Antibody variants against a Natrinema heavy-metal-associated domain

The target is a heavy-metal-associated domain-containing protein from Natrinema, or possibly one domain of it: MDEYTIEVPAMTCEGCEIVITGAVSVLSGVGKVDADAANGRVTIYGDPSAEPRVREAIEKAGYDVLE

The starting binder is an antibody Fv, made of heavy-chain and light-chain variable domains: VH: EVQLVESGGGLVQPGGSLRLSCAASGFTFSDYRMNWVRQAPGKGLEWVGEITHTAHGDTTHYAESVKGRFTISRDDSKNSLYLQMNSLKTEDTAVYYCARSGRPYYDGDNRRADDAPWGQGTTVTVSS VL: DIVMTQTPLSLSVTPGQPASISCKSSQSLYVGFGLNMLNWVLQKPGQSPQRLIYEVSKRDSGVPDRFSGSGSGTDFTLKISRVEAEDVGVYYCMQISNGRTFGQGTKLEIK

Predicted structure:
Amino acid sequence: MDEYTIEVPAMTCEGCEIVITGAVSVLSGVGKVDADAANGRVTIYGDPSAEPRVREAIEKAGYDVLE
Amino acid sequence: EVQLVESGGGLVQPGGSLRLSCAASGFTFSDYRMNWVRQAPGKGLEWVGEITHTAHGDTTHYAESVKGRFTISRDDSKNSLYLQMNSLKTEDTAVYYCARSGRPYYDGDNRRADDAPWGQGTTVTVSS
Amino acid sequence: DIVMTQTPLSLSVTPGQPASISCKSSQSLYVGFGLNMLNWVLQKPGQSPQRLIYEVSKRDSGVPDRFSGSGSGTDFTLKISRVEAEDVGVYYCMQISNGRTFGQGTKLEIK
């Protein structure tokens, strides 16, 4: 039931939301994913221990994440 | 059945204002990004702007040609999308369509999108 | 803004012959994982526009397989393998990578 947010400023369009959602939602420990291109933000609902792998998946998809 | 019905078009003088409405039915309106698109007589399609859905803060974006004059809003309790048009110019004469974005879904390993329907349009004429 | 350029702007085609429409964008429409955000929209005479193809090559429900889309990056093509009378109308490419921008439209007529 935990949630955390990752800033992804390069996510600027709804196609970017599609790509990031697909890359992240398949990861273990991730429940719901809300990719918000309007605000450059991805919210993940799930186990916080997955956050390093979520960040890696977003970067592998071609989108820099902020610290 | 998904339906989008625009209304509120009419004849208005330059400098005037109009408010267009789009009534949505047959889907969970609050989950969808919505758009306004217009078509001047005998011309092509021109995007006017968009509004995201409530989970994304109902953020709006506009084409440069209408920025500062037009405002998009939505009321999820009424399943309605609005376009407030101020400081109208003769160049704003067009049929105005509301349009829903498709949302992605997966059919097995295949990514698809659901329908992206358009309304029938409402006509705005800006003339002296 | 991303500018979309269609060629030709008008086509007159003998029934049963192929047609091809080019669409070029001023910026790449690629967003990752092989995904390019380019749709094709058809407006038949007297009708509202309708999406024909999304994500470059994916046909909407009910769209005949004689319609095919291809391309990537900045260059995209819509092909109709055998034009039929019901195909008349105006075809628009539309990017949805950053905002939405339509091409000028290509009017298809039967010769």
């Amino acid at each position: 039931m935990d949630e955390y947010t990752i800033e992804v400023p390069a996510m600027t369009c709804e196609g970017c939301e599609i790509v990031i959602t697909g890359a992240v939602s398949v990861l273990s420990g991730v429940g719901k994913v809300d990719a918000d291109a309007a605000n450059g933000r991805v919210t993940i609902y799930g186990d916080p221990s997955a956050e390093p792998r979520v960040r890696e998946a977003i970067e592998k998809a071609g989108y820099d994440v902020l610290e | 059945e998904v339906q989008l019905v625009e209304s509120g078009g009419g004849l208005v003088q330059p400098g005037g204002s109009l408010r267009l409405s789009c009534a949505a039915s047959g889907f969970t309106f609050s989950d969808y990004r919505m758009n306004w698109v217009r078509q001047a007589p005998g011309k092509g399609l021109e995007w006017v702007g968009e509004i995201t859905h409530t989970a994304h803060g109902d953020t709006t974006h506009y084409a440069e040609s209408v920025k500062g004059r037009f405002t998009i809003s939505r009321d999820d309790s009424k399943n309605s999308l609005y376009l407030q048009m101020n400081s109208l110019k003769t160049e704003d004469t067009a049929v105005y369509y509301c349009a829903r974005s498709g949302r992605p879904y997966y059919d097995g390993d295949n990514r698809r999108a659901d329908d992206a329907p358009w309304g029938q349009g409402t006509t705005v004429t800006v003339s002296s | 803004d991303i500018v979309m350029t269609q060629t030709p702007l008008s086509l007159s085609v003998t029934p049963g012959q192929p047609a091809s429409i080019s669409c070029k964008s001023s910026q790449s429409l690629y967003v990752g994982f092989g995904l390019n955000m380019l749709n094709w929209v058809l407006q038949k005479p007297g009708q509202s526009p309708q999406r024909l193809i999304y994500e470059v090559s994916k046909r909407d429900s009910g769209v005949p397989d004689r319609f095919s889309g291809s391309g990537s990056g900045t260059d995209f093509t819509l092909k109709i393998s055998r034009v039929e009378a019901e195909d008349v109308g105006v075809y628009y490419c539309m990017q949805i990578s950053n905002g939405r921008t339509f091409g000028q439209g290509t009017k298809l007529e039967i010769k």

Residues are numbered sequentially along each chain, not by an antibody numbering scheme. Every structure and every effect on binding described here is a computed prediction, not a measurement.

The site centres on a target helix that carries acidic E14 and E17, nonpolar I18, V19 and A23, and G15, which has no side chain. It also includes a strand bearing D34 and D36, loop residues such as C13 and A38, and K60 and A61 on another helix.

At the start, heavy-chain R33 forms salt bridges with target E14 and E17, and light-chain R100 also pairs with E14. The second heavy-chain binding loop, CDR-H2, lies against the target between D34 and A38, while the light-chain loop CDR-L1 covers the nonpolar part of the site. Each mutant is made from the running best, initially this starting design, and compared with it.

1. What happens when light-chain F33Y adds a hydroxyl to an aromatic ring in CDR-L1? Result: Predicted affinity is about the same, and the change is not kept. Phenylalanine rests against target V19, A23 and A61, whereas tyrosine holds on to V19 and A23 but loses A61. The similar ring probably preserves enough of the nonpolar packing.

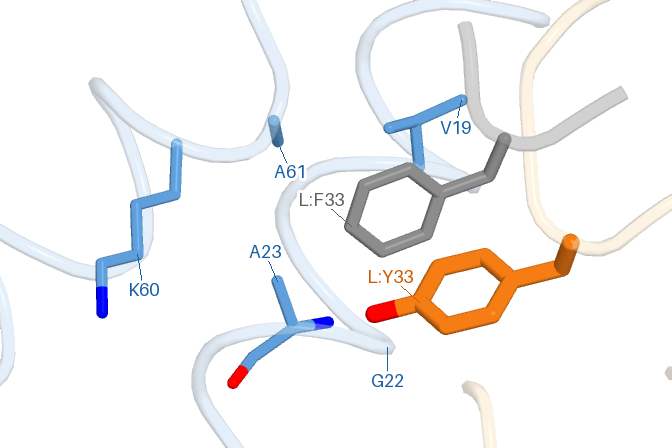
Light-chain F33Y near target V19, A23 and A61, with the old side chain in gray, the new one in orange and target residues in blue. These views use one predicted model apiece and draw its polar contacts as dashes; the discussion ignores those that don't recur across predictions.

2. How does heavy-chain R111K, an exchange of positive side chains in CDR-H3, fare? Result: The mutant ranks level with the running best, so arginine stays. Neither side chain makes a consistent contact with the target here, which may be why the exchange matters little. Heavy-chain E50 is no longer close to the like charge of target E14, but no benefit shows.

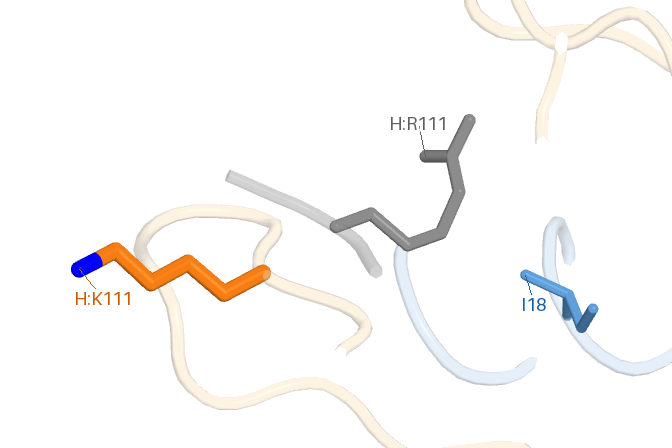
Heavy-chain R111K, shown with target I18.

3. What does light-chain F33P do, with proline in place of the aromatic ring? Result: Computed binding is essentially unchanged, and the starting design remains the running best. Proline only grazes target V19 and A61 and loses A23, while heavy-chain Y106 comes to rest on target T21. That added contact may offset the reduced packing in CDR-L1.

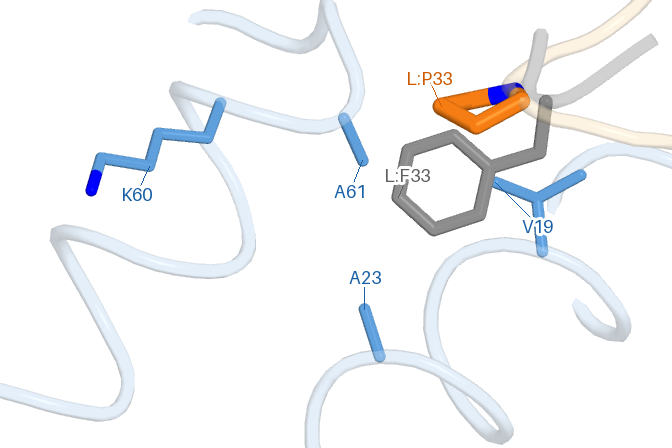
Light-chain F33P beside target V19, A23 and A61.

4. What is the effect of heavy-chain H56Q in CDR-H2? Result: This mutant is predicted to bind worse and is set aside. Histidine hydrogen-bonds to target D34 and the backbone of A35, and lies against D36. With glutamine, the binder cannot be placed reliably, so there are no new contacts to interpret. Glutamine can also form hydrogen bonds, but the more rigid histidine ring may present them in a geometry that suits this strand.

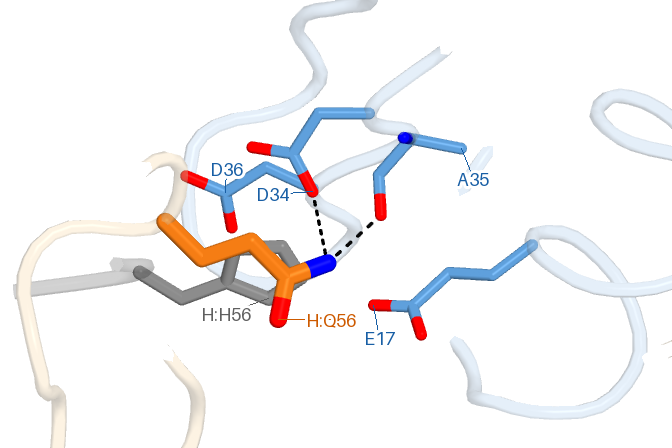
Heavy-chain H56Q with target D34, A35 and D36.

5. How does light-chain R100K, in CDR-L3, compare? Result: It performs about equally in silico and is not carried forward. The arginine salt bridge to target E14 gives way to a marginal lysine contact. The binder also shifts, bringing heavy-chain H61 against target A38, heavy-chain R111 against target I18 and light-chain L35 against target G15. This extra packing may make up for the lost charge pair.

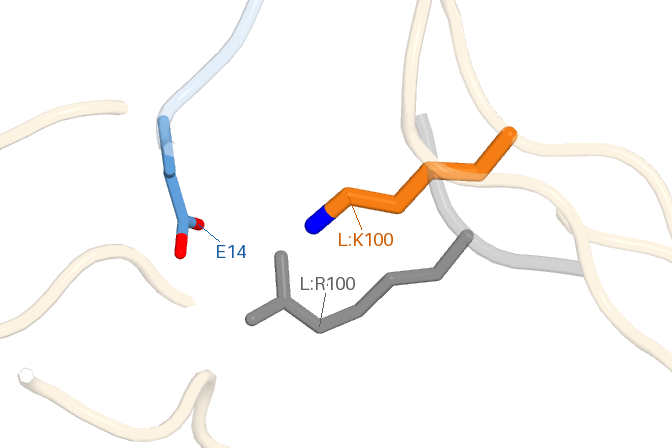
Light-chain R100K next to target E14.

6. What follows from heavy-chain P104S, which puts a small polar residue in CDR-H3? Result: Predicted affinity holds steady, and proline is retained. Proline lies against target I18. Serine instead meets target E17, hydrogen-bonds to the backbone of A35 and uses its own backbone to bond with T21. Heavy-chain Y106 also reaches target T21. Polar groups must shed water to form such bonds, which could explain why the trade comes out even.

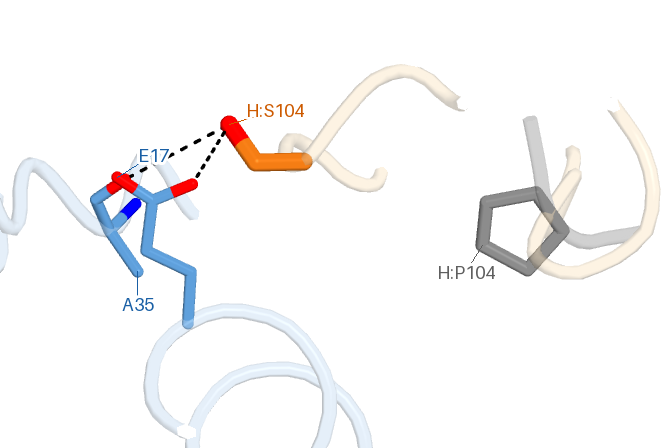
Heavy-chain P104S with target E17 and A35, the old binder superimposed on the new pose.

7. What happens when light-chain V31I lengthens a CDR-L1 side chain by one carbon? Result: The mutant underperforms in silico, so valine stays. Valine sits against target G15, where the lack of a side chain allows a close approach to the helix. The isoleucine mutant yields no trustworthy arrangement of the complex. Crowding is a plausible cause, though there are no contacts to confirm it.

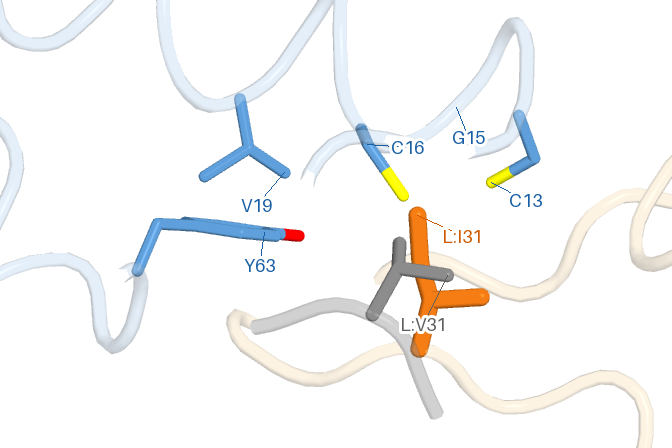
Light-chain V31I among target C13, G15, V19 and Y63.

8. Where does light-chain S97H, in CDR-L3, rank? Result: It ranks alongside the running best and is not adopted. Serine and histidine both merely brush target C13. The larger side chain seems to be accommodated without finding anything more to hold.

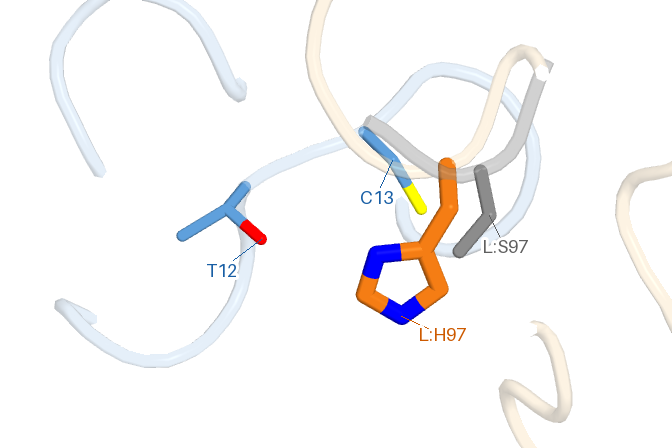
Light-chain S97H near target T12 and C13.

9. What does heavy-chain H53K do by placing a positive charge in CDR-H2? Result: Computed binding goes up, and this mutant becomes the running best. Histidine has no consistent target contact, while lysine just reaches target D34. Elsewhere, heavy-chain R111 settles against target I18. The lysine contact is slight, but attraction between a long, positive side chain and the acidic strand is a reasonable explanation.

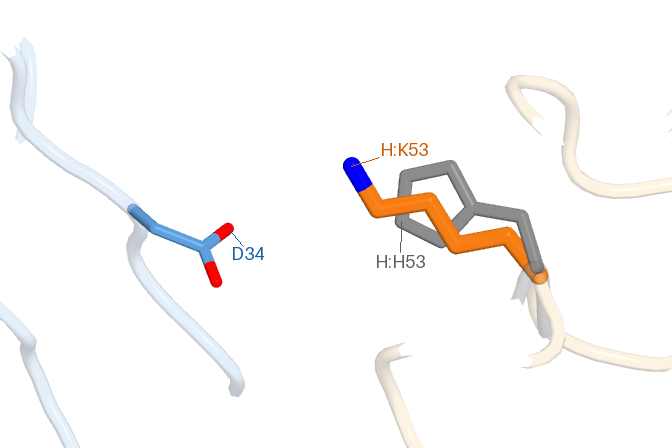
Heavy-chain H53K beside target D34.

10. How does light-chain M37D, which brings an acid into CDR-L1, fare? Result: Predicted affinity is lower, and methionine is kept. Both residues lie against target G15, but the surrounding contacts rearrange. Light-chain V31 loses target G15, light-chain F33 loses target V19 and heavy-chain R111 loses target I18. New contacts from heavy-chain H56, S101 and P104, to target D34, E14 and T21 respectively, do not make up the difference. A carboxylate is probably costly to bury against a nonpolar patch on an already acidic helix.

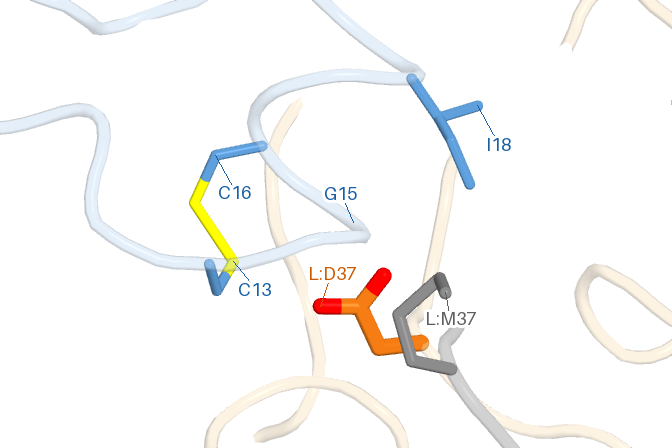
Light-chain M37D with target C13, G15, C16 and I18.

11. What is the effect of heavy-chain R103Y in CDR-H3? Result: The mutant outperforms the running best in silico and replaces it, carrying heavy-chain H53K along. Arginine has no stable partner on the target, whereas tyrosine lies against target I18. Heavy-chain S101 gains a hydrogen bond to target E14, and heavy-chain Y105 and Y106 meet target K32 and T21, although light-chain L35 leaves I18. An aromatic face suits isoleucine, and it may also help seat the rest of the loop.

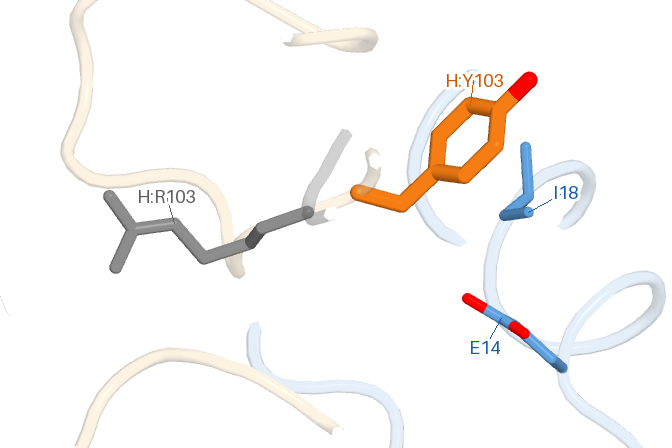
Heavy-chain R103Y near target E14 and I18.

12. What happens when heavy-chain Y106W enlarges a ring further along CDR-H3? Result: There is no appreciable difference in computed binding, so tyrosine remains. Tyrosine contacts target T21 and S25 on the helix. Tryptophan lies against target K32 and Y45 instead, and heavy-chain Y105 loses its own contact with K32. The loop appears to exchange one patch for another of similar value.

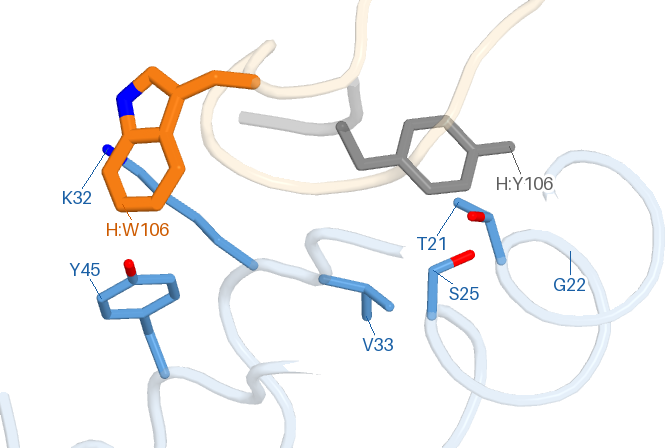
Heavy-chain Y106W with target T21, S25, K32 and Y45.

13. How does heavy-chain S101G, which removes a CDR-H3 side chain, compare? Result: It is predicted to bind about as well, and the running best stands. The serine hydrogen bond to target E14 disappears, glycine makes no lasting contact, and heavy-chain Y105 parts from target K32. Neither lost interaction seems to contribute much.

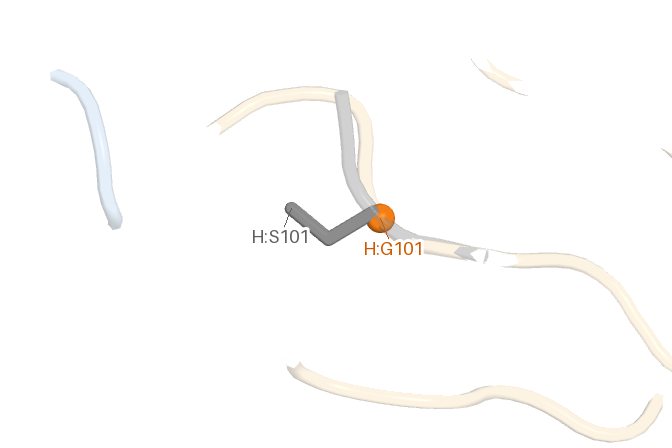
Heavy-chain S101G, with the old binder superimposed on the new pose and no target residue near enough to draw.

14. What does light-chain F33L do, with a branched aliphatic side chain in CDR-L1? Result: Predicted affinity is higher, and the change joins heavy-chain H53K and R103Y in the running best. Phenylalanine at this stage touches target V19, A23, K60 and A61. Leucine keeps all but K60, and heavy-chain Y106 loses target T21, so the contacts alone do not explain the gain. Leucine may fit this nonpolar patch more comfortably than an aromatic ring and fill it better than proline, though the tyrosine and proline mutants come from the starting design.

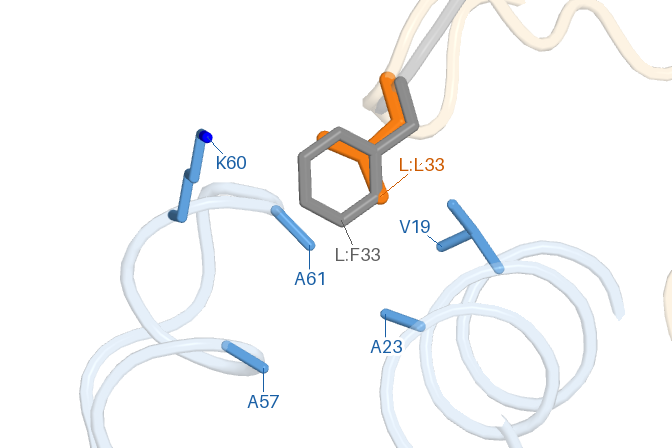
Light-chain F33L beside target V19, A23, K60 and A61.

15. What follows when heavy-chain Y103G replaces a CDR-H3 ring with glycine? Result: Computed binding goes down, so tyrosine is retained. Its packing against target I18 is lost, and glycine offers nothing steady in return. Light-chain M37 gains a contact with target G15 without restoring the rank. Since tyrosine ranks above both arginine and glycine here, its advantage probably comes from the ring itself and not simply from removing a charge.

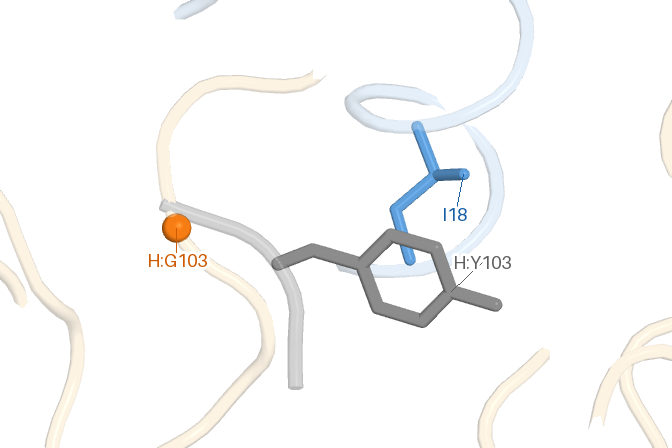
Heavy-chain Y103G, shown with target I18.

16. Where does light-chain S97N, with an amide in CDR-L3, rank? Result: The mutant is about even with the running best and is not kept. Serine skims target C13, E14 and G15, and asparagine makes similarly faint contact with C13 and G15. Neighbouring light-chain I96 comes up against target E14. As with histidine, the outcome suggests that this position has little influence.

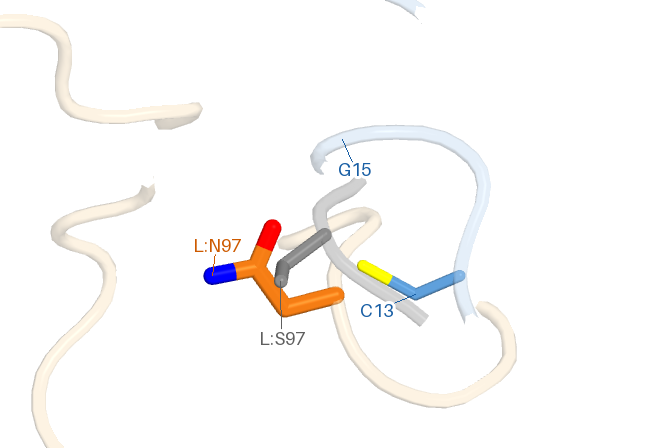
Light-chain S97N near target C13 and G15.

The best design overall is mutant 14, which combines heavy-chain H53K, heavy-chain R103Y and light-chain F33L: VH: EVQLVESGGGLVQPGGSLRLSCAASGFTFSDYRMNWVRQAPGKGLEWVGEITKTAHGDTTHYAESVKGRFTISRDDSKNSLYLQMNSLKTEDTAVYYCARSGYPYYDGDNRRADDAPWGQGTTVTVSS VL: DIVMTQTPLSLSVTPGQPASISCKSSQSLYVGLGLNMLNWVLQKPGQSPQRLIYEVSKRDSGVPDRFSGSGSGTDFTLKISRVEAEDVGVYYCMQISNGRTFGQGTKLEIK

It ranks far higher than the starting design, and its interface is predicted with moderate confidence.

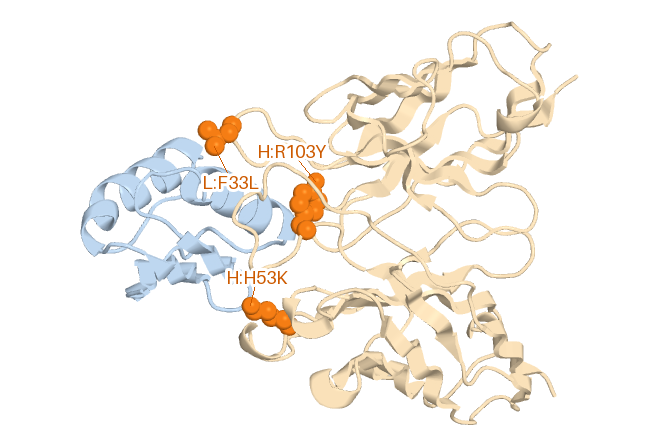
The whole final complex, with the target in pale blue, the binder in pale orange and the side chains that differ from the start as orange spheres.

What does this target want from a binder? The predictions favor positive and hydrogen-bonding side chains opposite its acids. In the best design, heavy-chain R33 forms salt bridges with target E14 and E17, light-chain R100 with target E14, and heavy-chain K53 with target D34. Heavy-chain H56 hydrogen-bonds to the same D34 and lies against target D36, and histidine is preferred to glutamine there.

Over the nonpolar surface, the predictions favor side chains matched in size and shape. These are an aromatic ring at heavy-chain 103 against target I18, leucine at light-chain 33 against target V19, A23 and A61, and compact valine at light-chain 31 against target G15 and V19. Light-chain L35 and M37 add cover over target V19 and I18, respectively.

The changes to avoid, on these predictions, are aspartate at light-chain 37, the bulkier isoleucine at light-chain 31, glutamine at heavy-chain 56 and loss of the ring at heavy-chain 103. The changes tried at light-chain 97 and 100 and at heavy-chain 101, 104, 106 and 111 leave computed binding about where it is, even when they add or remove a hydrogen bond.